Interviewer: The target is a putative Se/S carrier protein-like domain-containing protein from Clostridia: MEKYYLITFENSSGAMKTERYLKAQNFRLAVMPTPTYITKSCGISIRVEEEQGEKVKQLLERGETIYKNLYKKEENEMRKIL

The starting antibody Fv is: VH: EVQLQESGTELVKPGASVKISCKASGYASTSLASHWVKQRPEQGLEWIGYINLSSGNAKYNEKFKVKATLTADQSSSTAYMQLNSLTSEDSAVYFCKRYPVGPDFFDYWGQGTTLTVSS VL: DIELTQSPSSLSASLGGKVTITCKASQDIHGSVGWYQHKPGKGPRLLIHYTSNLQPGIPSRFRGSGSGRDYSFSISNLEGGDIATYYCLQGYSDFTFGGGTKLEIK

Predicted structure:
Amino acid sequence: MEKYYLITFENSSGAMKTERYLKAQNFRLAVMPTPTYITKSCGISIRVEEEQGEKVKQLLERGETIYKNLYKKEENEMRKIL
Amino acid sequence: EVQLQESGTELVKPGASVKISCKASGYASTSLASHWVKQRPEQGLEWIGYINLSSGNAKYNEKFKVKATLTADQSSSTAYMQLNSLTSEDSAVYFCKRYPVGPDFFDYWGQGTTLTVSS
Amino acid sequence: DIELTQSPSSLSASLGGKVTITCKASQDIHGSVGWYQHKPGKGPRLLIHYTSNLQPGIPSRFRGSGSGRDYSFSISNLEGGDIATYYCLQGYSDFTFGGGTKLEIK
Repeated sequence: MEKYYLITFENSSGAMKTERYLKAQNFRLAVMPTPTYITKSCGISIRVEEEQGEKVKQLLERGETIYKNLYKKEENEMRKIL
Repeated sequence: EVQLQESGTELVKPGASVKISCKASGYASTSLASHWVKQRPEQGLEWIGYINLSSGNAKYNEKFKVKATLTADQSSSTAYMQLNSLTSEDSAVYFCKRYPVGPDFFDYWGQGTTLTVSS
Repeated sequence: DIELTQSPSSLSASLGGKVTITCKASQDIHGSVGWYQHKPGKGPRLLIHYTSNLQPGIPSRFRGSGSGRDYSFSISNLEGGDIATYYCLQGYSDFTFGGGTKLEIK
């Protein structure tokens, strides 16, 4: 069961800032390459575990950090949330 | 340098409506959400709500759900707050803000819009 | 709806002294507390985010701590420029400001 959330970015600066911001709030993160089938912009993404996904969505929606999109991974499907 | 510019001071009559604007420029324009805060000396600061400029979704403090309507124009990086059915209780300074978007988590606040509702 | 009870509502202290302000939430807010300084005629200024993280350019004499429902903010080596009203803000569920603390320095 590969269920997680993926945050994508316009550039690496946004990714690094977001990683630092979320780590300060004790989120469990993994930095990973952005899947090429998602975007051709920034090649760095942040993976967040499923149980933290609603909180991450809330923080992103209210503008607490820079990001391009938020996706949810379920099985073999990646669905755009934001 | 001013990165959030609010519309100017307003003097209005009870029962009227007013629409306050907040335009982001420079680095502040990369923030995807605009928040609104009401300030009165005896009541302090109150969060009104936010609007996400990309999605168009807004969320309101329950106290302001009827009083305020938030809208935005993403292409101009401008957020708007309309306040309806004005009373003397609505006389306040209204701030827009955007959450930190710089490399150092800097908060961006507008200069404040003073609204005076006169009888 | 999360309430924040901020104490005290006003403080008077001496230059070079130390003050402590507290905020108590009506429920566990998991460290989601910021501290703001507000001076008349200016927009509020964020000093500390997420309990204890000092904003860039803010001197280390400003400090935050806490967990669960109970949070503290302190200013050491008070300076005249610290005269302001201070607010806590929770961001765990929507946003709520504390009632504020007016700091005077004699």

Where do they meet?

Designer: Around target Glu61 and Arg62, extending through Tyr67 and across to Tyr21, Gln25 and Lys55. Binder residues are marked HC or LC, for heavy or light chain, and numbered sequentially along each. Every structure and outcome here is a model's prediction, not a laboratory measurement.

Interviewer: What happens with HC p.Tyr99Phe plus LC p.Tyr50Asp and p.Asp94Ser?

Designer: HC Tyr99 rests against Gly63 and Glu64, LC Tyr50 against Gln25, and LC Asp94 grazes Arg62. The trial is strongly disfavored by the calculation. No reliable pose emerges, so the cause is unclear.

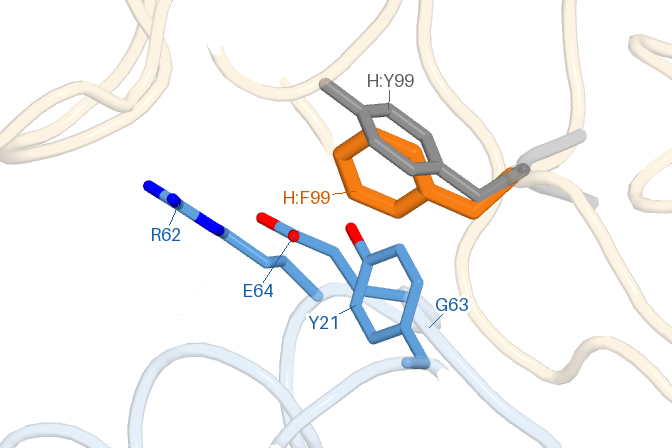
HC p.Tyr99Phe overlaid on the earlier pose near Gly63 and Glu64, with the old side chain gray, the new orange and target residues blue. The close-ups each come from a single predicted structure, whose polar contacts are dashed; the text follows the consensus of the predictions, so the two can differ.

Interviewer: And HC p.Tyr50Leu and p.Ser55Gly with LC p.Tyr50Val?

Designer: HC Tyr50 lies against Glu61 and Arg62, HC Ser55 hydrogen-bonds to Glu61, and LC Tyr50 meets Gln25. This is predicted to bind far worse, with uncertain placement. Losing rings and a hydroxyl together plausibly removes too much support.

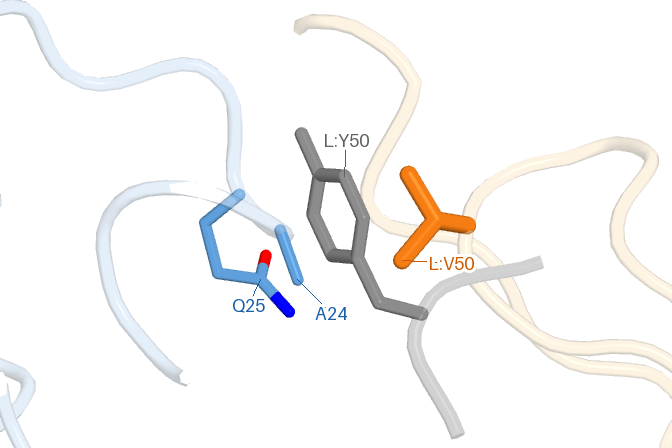
LC p.Tyr50Val beside Ala24 and Gln25.

Interviewer: What about HC p.Leu32Val and p.Tyr50Phe with LC p.Phe95Leu?

Designer: HC Leu32 contacts Tyr67, while HC Tyr50 and LC Phe95 both meet Arg62. Though conservative, the set is predicted to be highly deleterious. The model finds no dependable arrangement; perhaps even modest trimming spoils the fit.

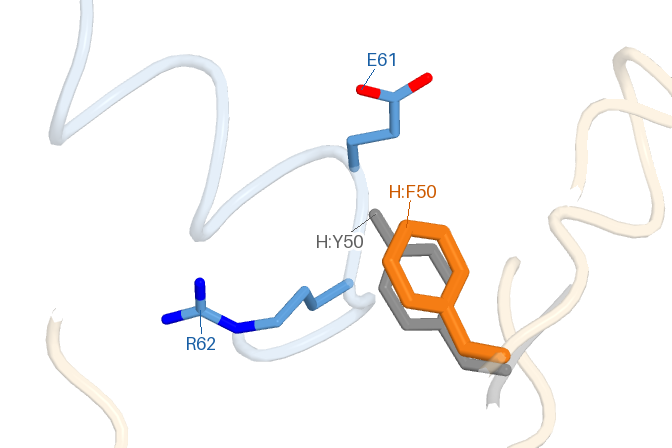
HC p.Tyr50Phe beside Glu61 and Arg62.

Interviewer: Take LC p.His49Gly, p.Gly91Tyr and p.Phe95Glu.

Designer: LC His49 brushes Tyr21, LC Gly91 bonds to Arg62 through its backbone, and LC Phe95 leans on that arginine. The calculation heavily disfavors this, leaving the pose unresolved. Tyrosine may crowd the glycine's space, and glutamate may not replace a ring despite complementing arginine's charge.

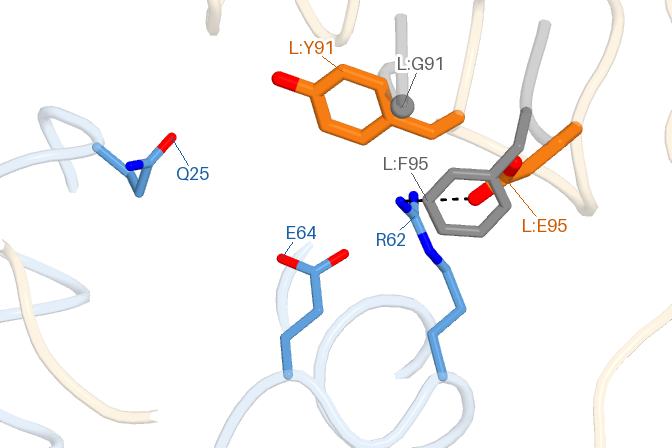
LC p.Gly91Tyr and p.Phe95Glu near Arg62 and Glu64.

Interviewer: How about HC p.Ala33Gln and p.Tyr50Ile with LC p.Tyr92Asp and p.Phe95Asp?

Designer: HC Ala33, HC Tyr50 and LC Phe95 surround Arg62; LC Tyr92 contacts Lys55, including a backbone hydrogen bond. Predicted binding is much worse, without a trustworthy pose. I suspect the packing around Arg62 is disrupted.

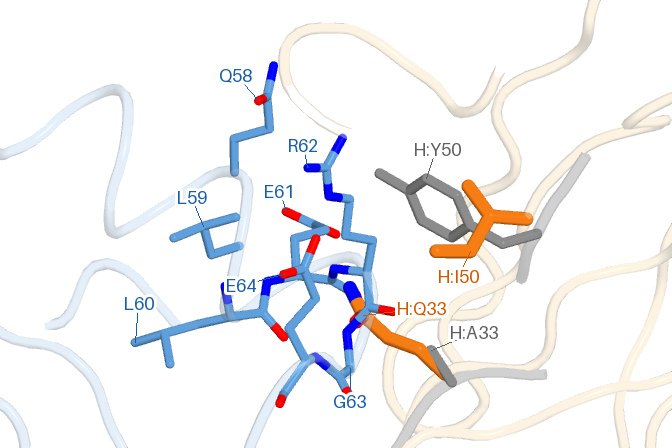
HC p.Ala33Gln and p.Tyr50Ile overlaid on the earlier pose near Glu61 and Arg62.

Interviewer: What of HC p.Ser31Asn and p.Phe105Leu with LC p.Ser32Trp?

Designer: HC Ser31 skims Gly63, HC Phe105 sits against Tyr21, and LC Ser32 has no lasting contact. The combination is predicted to be beneficial and becomes the best design so far. LC Trp32 packs against Phe27 and Lys55, and LC Gly91 gains a backbone bond to Lys55. HC Asn31 still only skims Gly63, and HC Leu105 loses Tyr21. The broad tryptophan ring plausibly covers unused surface, though its effect isn't isolated.

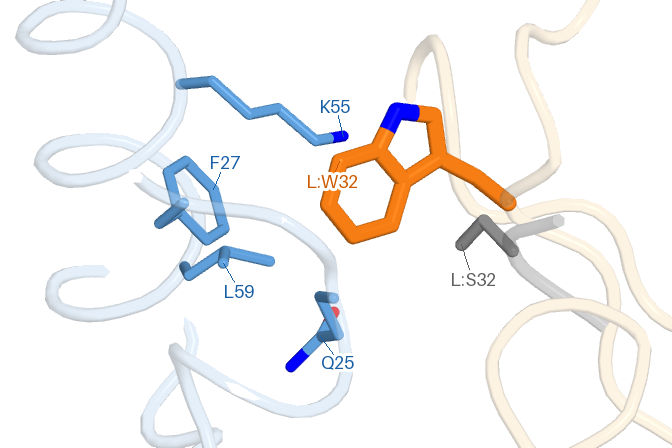
LC p.Ser32Trp among Gln25, Phe27, Lys55 and Leu59.

Interviewer: From there, HC p.Asn52Leu and p.Gly102Asp with LC p.Tyr50Glu and p.Asn53Pro?

Designer: HC Asn52 and LC Asn53 bond to the backbones of Glu61 and Ala24, respectively. HC Gly102 grazes Lys17, and LC Tyr50 meets Gln25. This is predicted to be severely deleterious, and no pose is convincing. Neither leucine nor proline offers asparagine's hydrogen-bonding amide, which may contribute.

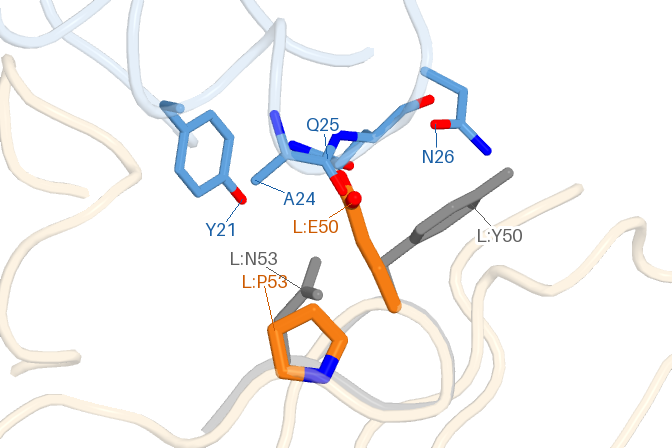
LC p.Tyr50Glu and p.Asn53Pro overlaid on the earlier pose near Ala24 and Gln25.

Interviewer: And HC p.Tyr99Asn and p.Pro103Trp with LC p.Tyr50Thr?

Designer: The originals contact Gly63 and Glu64, Lys17, and Gln25, respectively. The variant is predicted to bind worse. HC Asn99 bonds to Glu64 and HC Trp103 reaches Arg20, but LC Thr50 only brushes Gln25. The binder shifts, losing LC Trp32's packing and LC Asn53's bond, which probably outweighs the gains.

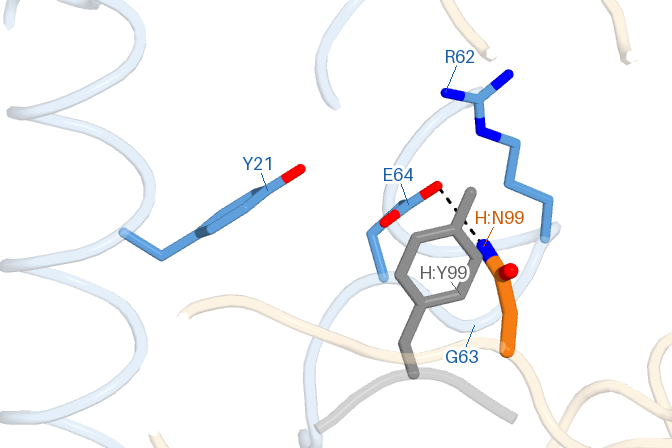
HC p.Tyr99Asn near Gly63 and Glu64.

Interviewer: What do HC p.Ser54Lys, p.Val101Leu and p.Pro103Glu do?

Designer: HC Ser54 has no steady partner, HC Val101 lightly touches Lys17 and Ile66, and HC Pro103 rests on Lys17. The trial is predicted to be neutral and isn't kept. HC Lys54 bonds to the Lys68 backbone and HC Leu101 packs against Thr65 and Ile66, but HC Glu103 finds no partner. Gains and losses may cancel.

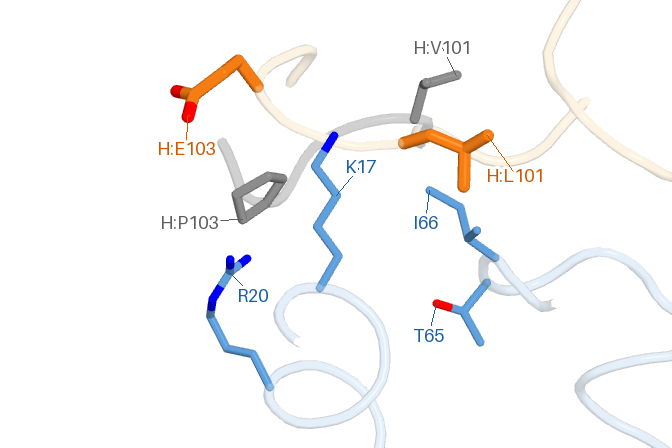
HC p.Val101Leu and p.Pro103Glu near Lys17, Thr65 and Ile66.

Interviewer: Consider HC p.Tyr50Asn and p.Asp104Tyr with LC p.Phe95Gln.

Designer: HC Tyr50 and LC Phe95 flank Arg62, while HC Asp104 has no regular contact. The calculation strongly disfavors the set and cannot place it reliably. Removing the rings beside Arg62 is a plausible cause.

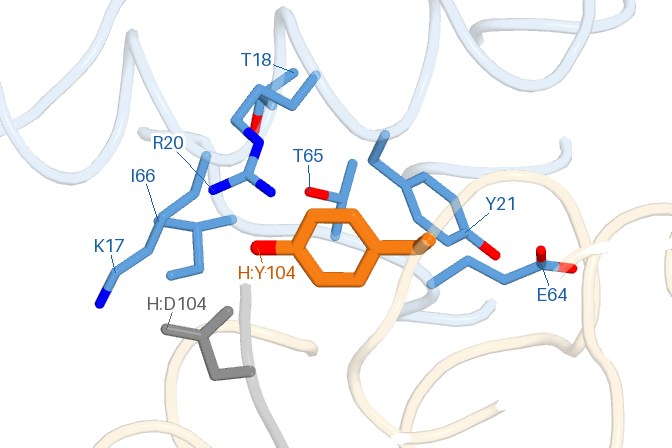
HC p.Asp104Tyr overlaid on the earlier pose near Lys17, Arg20 and Tyr21.

Interviewer: What about HC p.Thr30Ser, p.Ser34Ile, p.Ser54Lys and p.Pro103Glu?

Designer: Only HC Pro103 has a steady contact, with Lys17. These substitutions are favored by the calculation and carried forward. HC Lys54 lies along Tyr67 and Lys68, bonding to the latter's backbone, and HC Glu103 forms a salt bridge with Arg20. HC Ser30 grazes Ile66 and Tyr67, while HC Asn31 gains bonds to the Leu60 and Thr65 backbones. HC Ile34 makes no steady contact. Since the lysine and glutamate also appear in the neutral trial, the changes at HC 30 and 34 may help by reseating their loop.

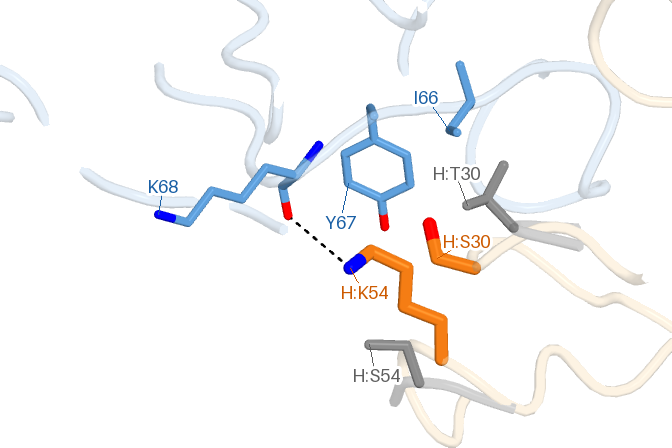
HC p.Ser54Lys and p.Thr30Ser beside Ile66, Tyr67 and Lys68.

Interviewer: On that background, HC p.Ala28Thr, p.Val101Leu and p.Asp107Glu?

Designer: HC Val101 now contacts Thr65 and Ile66; the others have no stable partners. This is predicted to bind better and becomes the best design so far. HC Leu101 keeps the same neighbors, HC Thr28 and HC Glu107 remain unengaged, and HC Asn52 gains a bond to the Leu60 backbone. The Arg20 salt bridge disappears, as do LC Ser93's backbone bonds to Gln58 and Arg62. Leucine may fit more snugly, but the contacts don't clearly explain the gain.

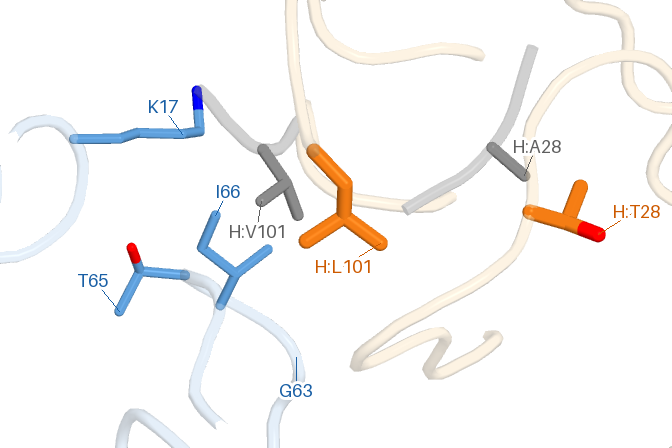
HC p.Val101Leu and p.Ala28Thr, shown with Thr65 and Ile66.

Interviewer: And HC p.Ala33Glu and p.Tyr99Arg with LC p.His49Trp?

Designer: HC Ala33 abuts Arg62, and HC Tyr99 covers Gly63 and Glu64. LC His49 bonds to Tyr21 and packs against it and Gln25. The set is predicted to be very deleterious, with no credible pose. The charges look complementary, but there may be no room at HC 33, as with glutamine earlier.

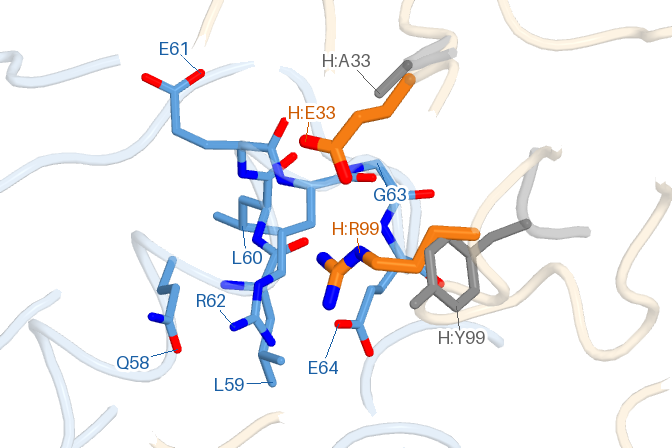
HC p.Tyr99Arg and p.Ala33Glu overlaid on the earlier pose near Arg62 and Glu64.

Interviewer: How do HC p.Lys54Phe and LC p.Tyr50Thr and p.Asn53Val fare?

Designer: HC Lys54 engages Tyr67 and Lys68; LC Tyr50 and LC Asn53 bond to the Gln25 and Ala24 backbones. They are predicted to bind far worse. LC Thr50 bonds to Gln25, but HC Phe54 and LC Val53 make no steady contact. LC Trp32 trades its Gln25 bond for packing on Gln25 and Leu59, and LC His49 loses its packing. Both edges of the interface seem to loosen.

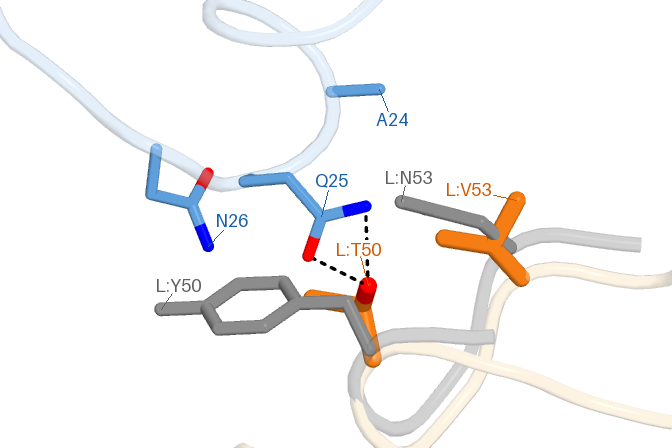
LC p.Tyr50Thr and p.Asn53Val beside Ala24, Gln25 and Asn26.

Interviewer: What about HC p.His35Asp, p.Asn57Gly and p.Leu101Val?

Designer: HC His35 packs against Arg62 and bonds to its backbone, HC Asn57 bonds to Glu61, and HC Leu101 meets Thr65 and Ile66. The calculation sharply disfavors this. HC Asp35 forms a salt bridge with Arg62 and HC Arg98 with Glu64, but the pose moves. HC Gly57 is unengaged, HC Val101 merely brushes Tyr21 and Glu64, and HC Asn31 loses its hold. The charge pairs apparently can't make up for the lost fit.

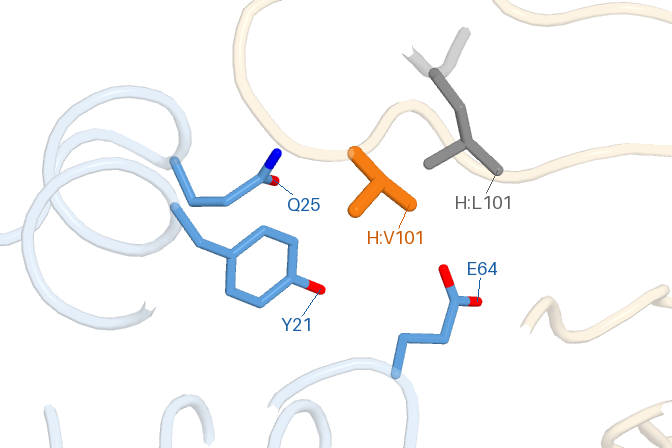
HC p.Leu101Val near Tyr21, Gln25 and Glu64, with the old binder overlaid on the new pose.

Interviewer: And HC p.Asn52Leu with LC p.Asn53Gly, p.Tyr92Met and p.Ser93Arg?

Designer: HC Asn52 bonds to the Leu60 and Glu61 backbones, LC Asn53 to Ala24's, and LC Tyr92 to Lys55; LC Ser93 grazes Gln58 and Arg62. Predicted binding is far worse, and the pose is undetermined. Losing these asparagines again suggests that their amides matter.

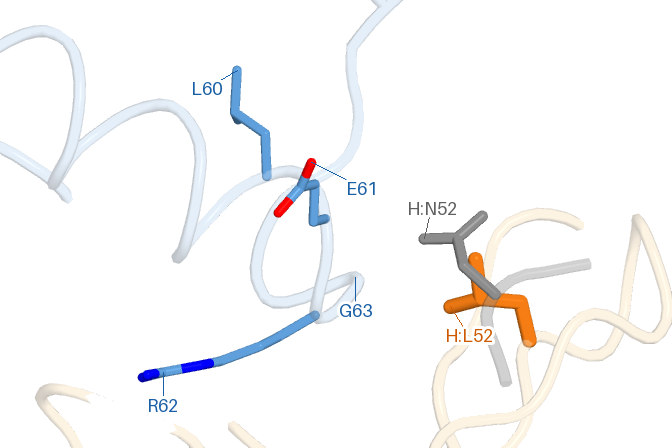
HC p.Asn52Leu beside Leu60 and Glu61.

Interviewer: Which design comes out best overall?

Designer: The one combining HC p.Ala28Thr, p.Thr30Ser, p.Ser31Asn, p.Ser34Ile, p.Ser54Lys, p.Val101Leu, p.Pro103Glu, p.Phe105Leu and p.Asp107Glu with LC p.Ser32Trp. It has a confidently modelled interface and is predicted to bind far better than the start: VH: EVQLQESGTELVKPGASVKISCKASGYTSSNLAIHWVKQRPEQGLEWIGYINLKSGNAKYNEKFKVKATLTADQSSSTAYMQLNSLTSEDSAVYFCKRYPLGEDLFEYWGQGTTLTVSS VL: DIELTQSPSSLSASLGGKVTITCKASQDIHGWVGWYQHKPGKGPRLLIHYTSNLQPGIPSRFRGSGSGRDYSFSISNLEGGDIATYYCLQGYSDFTFGGGTKLEIK

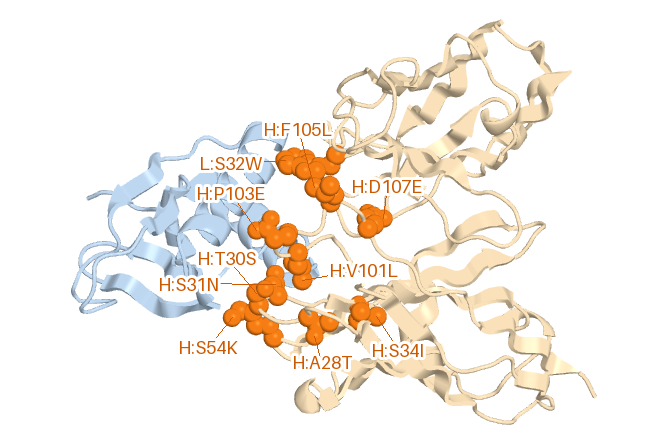
The final complex, with the target pale blue, the binder pale orange and changed side chains as orange spheres.

Interviewer: What does this target want from a binder?

Designer: Substitutions come in groups, so each preference is an inference. The predictions favor surrounding Arg62 with small HC Ala33, HC His35 and the rings of HC Tyr50 and LC Phe95, with LC Gly91 bonding through its backbone. Glu61 suits polar HC Ser55 and HC Asn57, while exposed target backbone suits asparagines at HC 31, HC 52 and LC 53.

Further out, they favor HC Tyr99 over Gly63 and Glu64, aliphatic HC Leu101 against Ile66, and long HC Lys54 reaching Lys68. LC Trp32, LC His49 and LC Tyr50 supply hydrogen-bonding rings around Gln25. They disfavor enlarging HC Ala33 or LC Gly91, removing the backbone-binding amides, and trading close-packed rings for smaller or charged side chains, even where a salt bridge looks possible.